Designing a minibinder against PNO1

The target is the pre-rRNA-processing protein PNO1: MYKSSPQFREIPVPRHRFSPLLKEWKKIYEPLVKHLNLQVRMNLKAKRVELRTSKYTTDLGSIQKAADFVKAFMLGFNVDDAIAILRVDDLYIDSFDIKDVKTLEGDHLSRAIGRIAGKNGKVKFAIENASKTRVVLADTSIHILGSFQNIKIARDAIVSLILGSPPGKVNANLAIVSSRMKQRF

The starting binder is: SVEEAVKKIDEFLEKNGGLFAEKDPKDPESYLQLPPPHPRTEEDKEKEEEFDKLFLELFKEFIKEEE

Backbone model:
């Protein structure tokens, strides 16, 4: 009588994520079914992952965590990074487009993208490590997975790169910020 | 093909029951994965692995037809 009605979530699968989803499907559905006691469907015709609570679901927050995990995968995060959403509270995804920070076209847009990734992904990797986040750059869209505070550190670094700061300067500042975080208390 | 992959899954589920998944009668290409209420035997794990293989074949065929 006091139990809520079944809850339902659906997560669209972008066309470019079908093959990665096929490859990782068991790693995605298995924790949701076996550990969170959710019902999971890959709806191929509708091109979405569908989640439902079951009679065994004991934590009402589980379906929202599961939806966030699947959404993270669809944004481009690998399963091993996205799985933290199921295991740790207070993880979020912040998403924005490079063009929302500054109107950029042609060569300027390409340079901004290049500064964020860096040679062999080195700049992005440094941002991730210093801020304890994971970052996905999908065309001009940027997605950051982490705690609220850590996301702010990563976002500020990325915004600085978009606005034209050299990657070397941004990396040096990240080293300072990272050192200060470790010295806090 | 997608149709052949669906037939294989349907035959598997009819023989082995709905322990691992249920077919959606409104969507012939859709299967609901079910939470296990109890620890699985080794035989159950083998059946689950076979279902997973059959479903991945369906998924793969679907991707081919969408291309």
């Amino acid at each position: 009588m006091y139990k809520s009605s079944p809850q339902f979530r659906e997560i669209p699968v972008p066309r470019h994520r079908f093959s990665p989803l096929l490859k990782e499907w068991k790693k995605i559905y298995e924790p949701l079914v076996k550990h969170l006691n959710l019902q999971v469907r890959m709806n191929l015709k509708a091109k979405r992952v569908e989640l439902r609570t079951s009679k065994y679901t004991t934590d009402l927050g589980s379906i929202q965590k599961a939806a966030d995990f699947v959404k993270a995968f669809m944004l481009g995060f690998n399963v091993d990074d996205a799985i933290a959403i199921l295991r740790v509270d207070d993880l979020y995804i912040d998403s924005f487009d490079i063009k929302d920070v500054k109107t950029l076209e042609g060569d300027h847009l390409s340079r901004a993208i290049g500064r964020i990734a860096g040679k062999n992904g080195k700049v992005k990797f440094a941002i991730e490590n210093a801020s304890k986040t994971r970052v996905v750059l999908a065309d001009t869209s940027i997605h950051i997975l982490g705690s609220f505070q850590n996301i702010k550190i990563a976002r500020d670094a990325i915004v600085s790169l978009i606005l034209g700061s050299p990657p070397g300067k941004v990396n040096a500042n990240l080293a300072i910020v990272s050192s200060r975080m470790k010295q806090r208390f | 093909s997608v149709e052949e992959a669906v037939k294989k899954i349907d035959e598997f589920l009819e023989k082995n029951g709905g322990l691992f998944a249920e077919k959606d009668p409104k969507d012939p290409e859709s299967y609901l994965q079910l939470p296990p209420p109890h620890p699985r035997t080794e035989e159950d794990k083998e059946k689950e692995e076979e279902f997973d293989k059959l479903f991945l074949e369906l998924f793969k065929e679907f991707i081919k037809e969408e291309e």

All structures and changes in binding described here are predicted, not measured.

Q: Where does the F59V, K60Y variant stand in predicted binding relative to the starting binder, our baseline?

A: Far behind. The binder's Phe59, on helix 2, lies against the target's Phe18, Leu21, Leu22, Met42 and Leu44, while its Lys60 touches target Leu22. The variant cannot be placed reliably. Valine may be too small for this hydrophobic patch, though K60Y could share the blame.

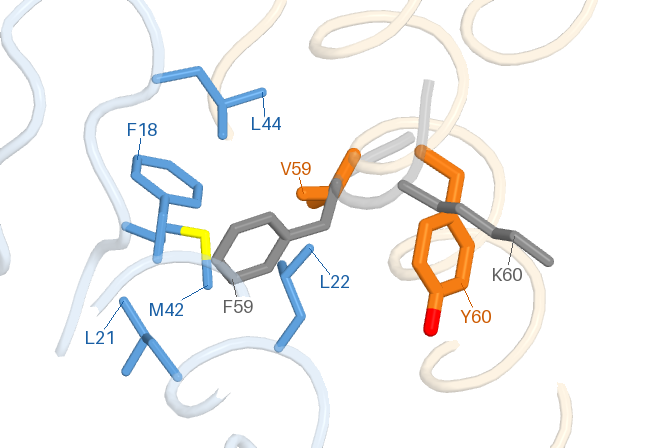
F59V and K60Y, with old side chains gray, new ones orange, and target Phe18, Leu21, Leu22, Met42 and Leu44 blue. Only one of the repeated predictions is pictured each time, with dashes for its possible hydrogen bonds; the text goes by what most predictions agree on, which may be fewer bonds.

Q: Is predicted binding preserved with S30T and L58I?

A: No, it is reduced. Threonine at binder loop position 30 touches target Arg41 and Asn43 but lacks serine's hydrogen bond to Arg41. On helix 2, Ile58 hardly reaches target Leu44, where leucine rested. Either loss could matter.

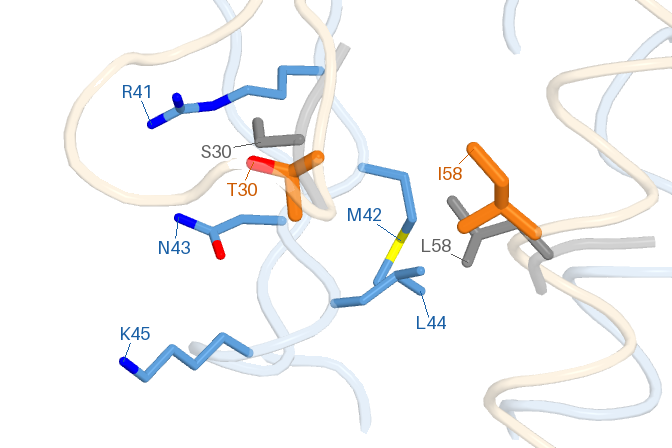
S30T and L58I near target Arg41, Asn43 and Leu44.

Q: Is the L32W, R40K variant predicted to bind more strongly than the baseline?

A: Yes, and it becomes the baseline. On binder strand 2, Leu32 touches only target Gln39, whereas tryptophan also spreads over Val40, Arg41, Glu50, Arg52 and their neighbours. Binder Glu22 gains a salt bridge to target Arg52. The binder's loop residue 40 stays positive beside target Lys34, so the broad ring is the likelier cause, although it is not tested alone.

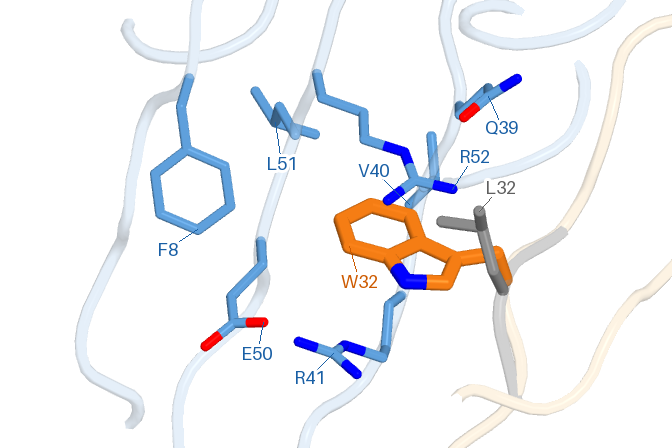
L32W with target Gln39, Val40, Arg41, Glu50 and Arg52.

Q: True or false: P35R with D52I would favor binding in the model.

A: False; it is about unchanged. Binder loop residue Pro35 touches target Val33, Asn37 and Tyr56; arginine keeps Val33 and hydrogen-bonds to Asn37. On helix 2, Ile52 still touches target Tyr29 but gives up aspartate's hydrogen bond to it and salt bridge to target Lys26. Gains and losses may cancel, and the baseline stays.

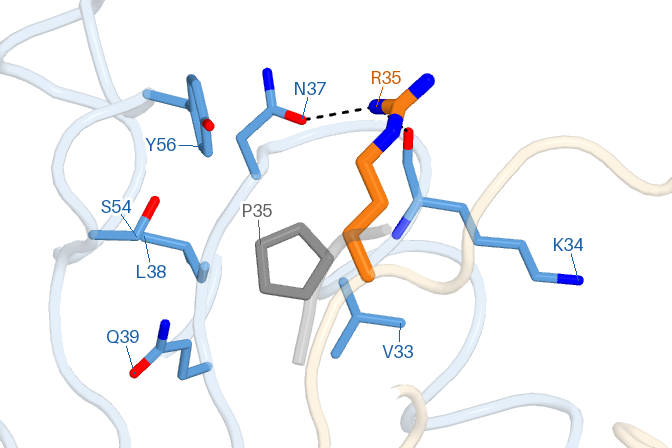
P35R near target Val33, Asn37 and Tyr56.

Q: Where do F59I and I63E leave predicted binding?

A: Far behind the baseline, with no dependable bound structure. The binder's Phe59 and Ile63 together cover the patch around target Phe18 and Leu22. Shrinking one and charging the other probably suits this oily surface poorly.

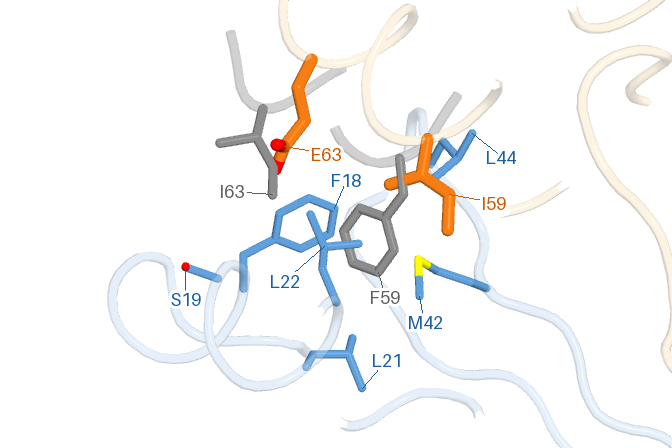
F59I and I63E near target Phe18, Leu22 and Met42.

Q: Does modelled binding hold up under P35V and F55M?

A: No, it falls. Binder Phe55, on helix 2, rests on target Trp25 and Met42, while methionine finds no lasting contact. Binder Val35 retains only target Val33. Lost packing at either site could explain the decline.

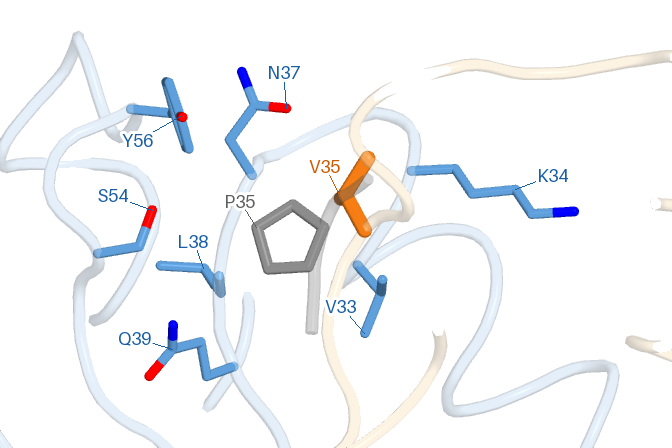
P35V near target Val33, Asn37 and Tyr56.

Q: Should we expect a stronger binder from D24N and D52E?

A: No, a far weaker one is predicted. Binder loop residue 24 still touches target Arg41 but loses its salt bridge. Binder Glu52 keeps the bridge to target Lys26 but leaves Tyr29, and binder Glu22 parts from target Arg52. Since isoleucine was tolerated at 52 alongside P35R, the lost charge at 24 is a plausible contributor.

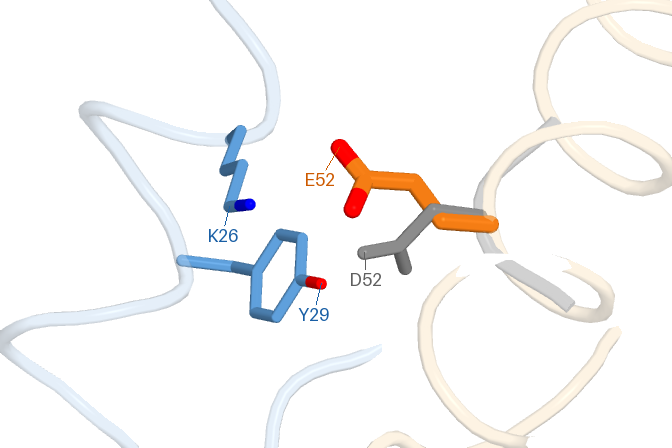
D52E with target Lys26 and Tyr29.

Q: True or false: K15E with Q33F would improve computed binding.

A: False; it stays about level, and neither is kept. On binder strand 2, Phe33 preserves glutamine's backbone hydrogen bond to target Val40 and contact with Tyr29, and adds Trp25. Binder position 15, on helix 1, has no steady target contact either way. The contacts do not explain why the extra packing brings no gain.

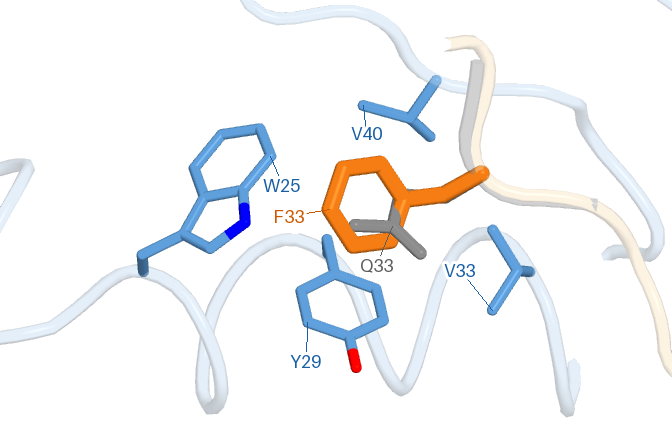
Q33F with target Trp25, Tyr29 and Val40.

Q: Where does Q33F with E49K stand in predicted binding?

A: Ahead of the baseline, so both are carried forward. Binder Phe33 again reaches target Trp25, while position 49 on helix 2 makes no lasting contact before or after. The difference from the previous variant presumably lies in the partner substitutions, perhaps through overall charge or helix stability, but the contacts cannot settle it.

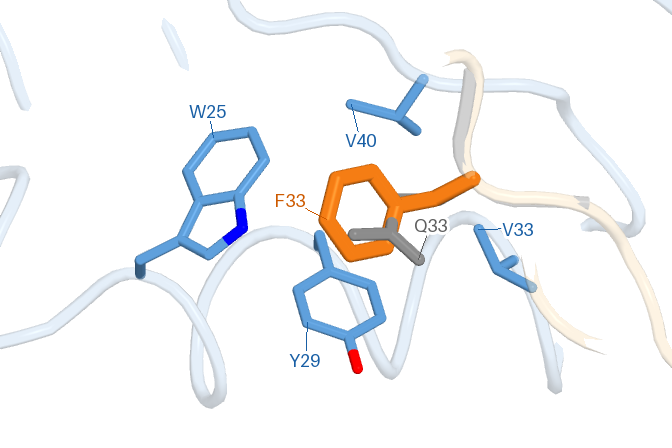
Q33F with target Trp25, Tyr29, Val33 and Val40.

Q: Is predicted binding maintained with P37S and D52S?

A: No, it is reduced. Binder Ser52 still hydrogen-bonds to target Tyr29 but loses aspartate's packing there and its salt bridge to target Lys26. In the binder loop, Ser37 meets target Tyr56 more fully than proline does, apparently without compensating.

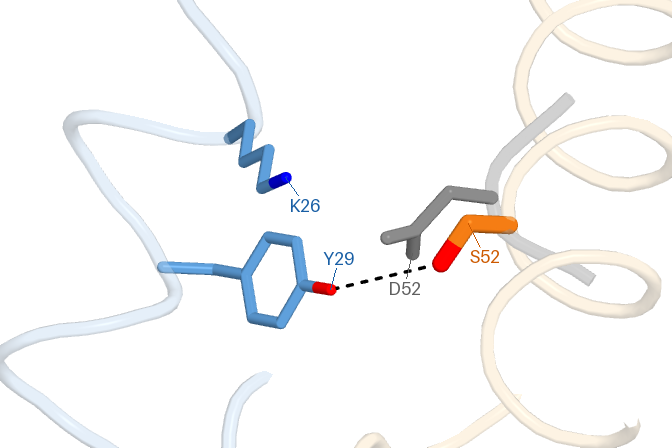
D52S with target Lys26 and Tyr29.

Q: Is the D27E, F59R variant a stronger binder in the model?

A: No, far weaker. Binder Arg59 keeps target Leu22 and Met42 but loses Phe18, Leu21 and Leu44, and a charge there is probably costly. Binder loop residue 27, previously marginal, gains a salt bridge to target Arg41 and a hydrogen bond to Asn43, but approaches the like-charged Glu50.

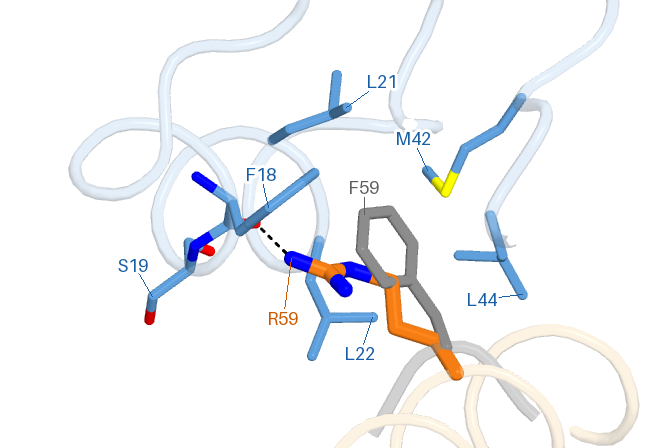
F59R among target Phe18, Leu21, Leu22, Met42 and Leu44.

Q: True or false: E29K with P35L is predicted to favor binding.

A: False; the pair strongly disfavors it. Binder loop residue Glu29 lies against target Lys45, whereas lysine only grazes Leu44, possibly repelled by the like charge. Binder Leu35 trades proline's contacts with target Asn37 and Tyr56 for Val33 and Lys34, and may loosen the loop.

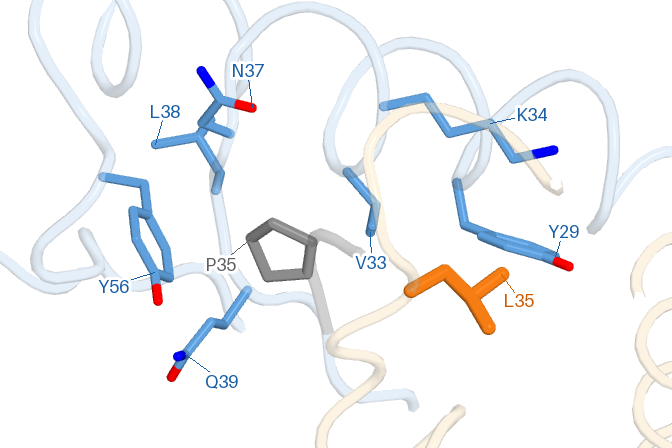
P35L near target Val33, Lys34, Asn37 and Tyr56.

Q: How does the G18V, E67L variant compare with the baseline in predicted binding?

A: It comes out ahead and becomes the baseline. The binder's terminal Glu67 has no stable contact, but leucine settles against target Arg15 and Phe18, plausibly extending the hydrophobic interface, even as binder Glu66 loses its salt bridge to target Lys47. Binder loop position 18 stays off the target, though it could help indirectly.

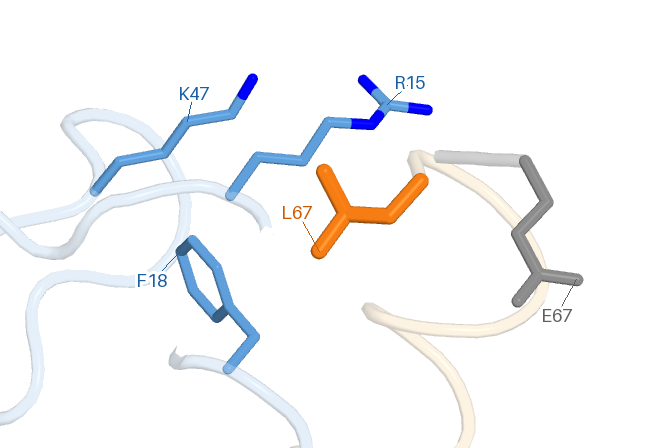
E67L with target Arg15, Phe18 and Lys47.

Q: Is computed binding preserved with W32E and P35L?

A: No, it drops sharply. Binder Glu32 merely brushes the surface that tryptophan covers, and Leu35 shifts from proline's partners to target Gln39. Binder Phe33 loses target Trp25, Tyr29 and the backbone bond to Val40, suggesting that the strand has slipped.

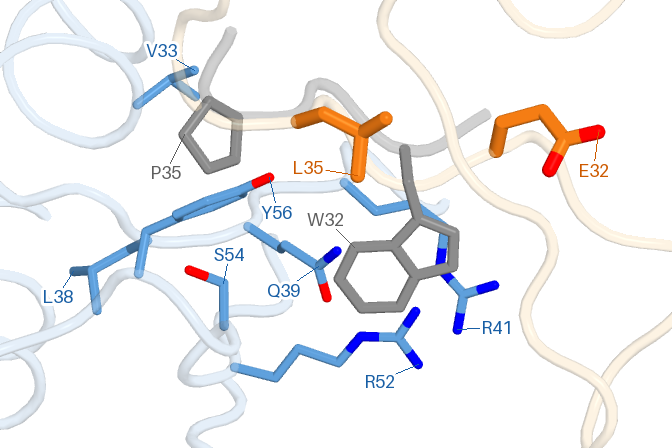
W32E and P35L near target Val33, Gln39, Arg41 and Arg52.

Q: Do E22L and F59Y make a stronger predicted binder?

A: No, a weaker one. Binder Tyr59 keeps phenylalanine's contacts and hydrogen-bonds to the backbone of target Phe18. On strand 1, Leu22 forfeits the binder's salt bridge to target Arg52. That loss, or the cost of burying a hydroxyl, may be responsible.

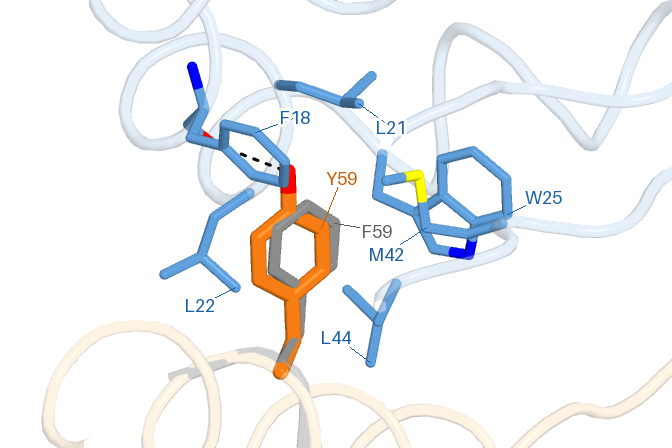
F59Y among target Phe18, Leu21, Leu22, Met42 and Leu44.

Q: True or false: Y31E with K40Q would favor modelled binding.

A: False; it would disfavor it. Binder position 31, on strand 2, only skims target Val40, Arg41 and Met42 either way, and binder Gln40 just reaches target Lys34. These contacts explain little. Tyrosine may support the binder's own structure, since its Asp27 loses a salt bridge to target Arg41.

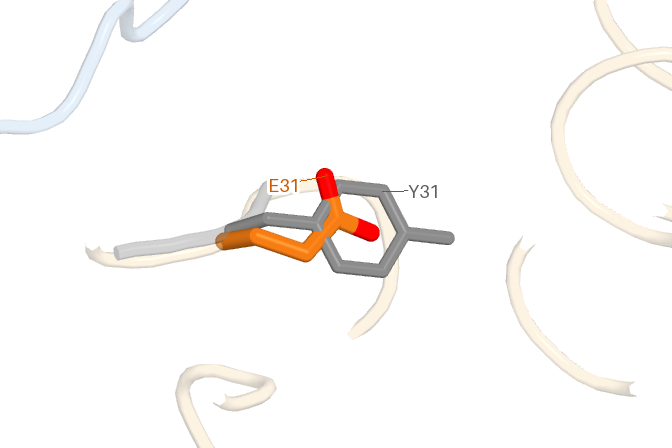
Y31E, with no target residue close enough to draw.

The best design carries G18V, L32W, Q33F, R40K, E49K and E67L, and is predicted to bind far better than the start, with a confidently modelled interface: SVEEAVKKIDEFLEKNGVLFAEKDPKDPESYWFLPPPHPKTEEDKEKEKEFDKLFLELFKEFIKEEL

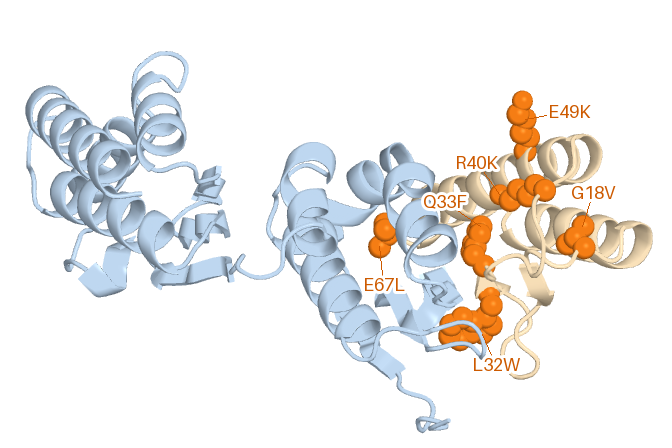
The final complex, with the target pale blue, the binder pale orange and the substituted side chains as orange spheres.

The predictions favor a hydrophobic helix face over PNO1's Phe18, Leu22, Trp25, Met42 and Leu44, built from binder Phe55, Leu56, Leu58, Phe59, Phe62 and Ile63 and extended by Leu67. They also favor a strand paired with target Val40 and bearing aromatic side chains at 32 and 33. Around this core, binder Glu22, Asp24 and Asp52 meet target Arg52, Arg41 and Lys26 respectively, while binder Ser30 and Pro35 supply loop contacts.

Because the substitutions come in pairs, individual preferences remain inferences. Still, the predictions argue against smaller or charged residues at binder position 59, removing the rings at 31, 32 or 55, valine or leucine at 35, and neutralizing the acids that face the target's arginines.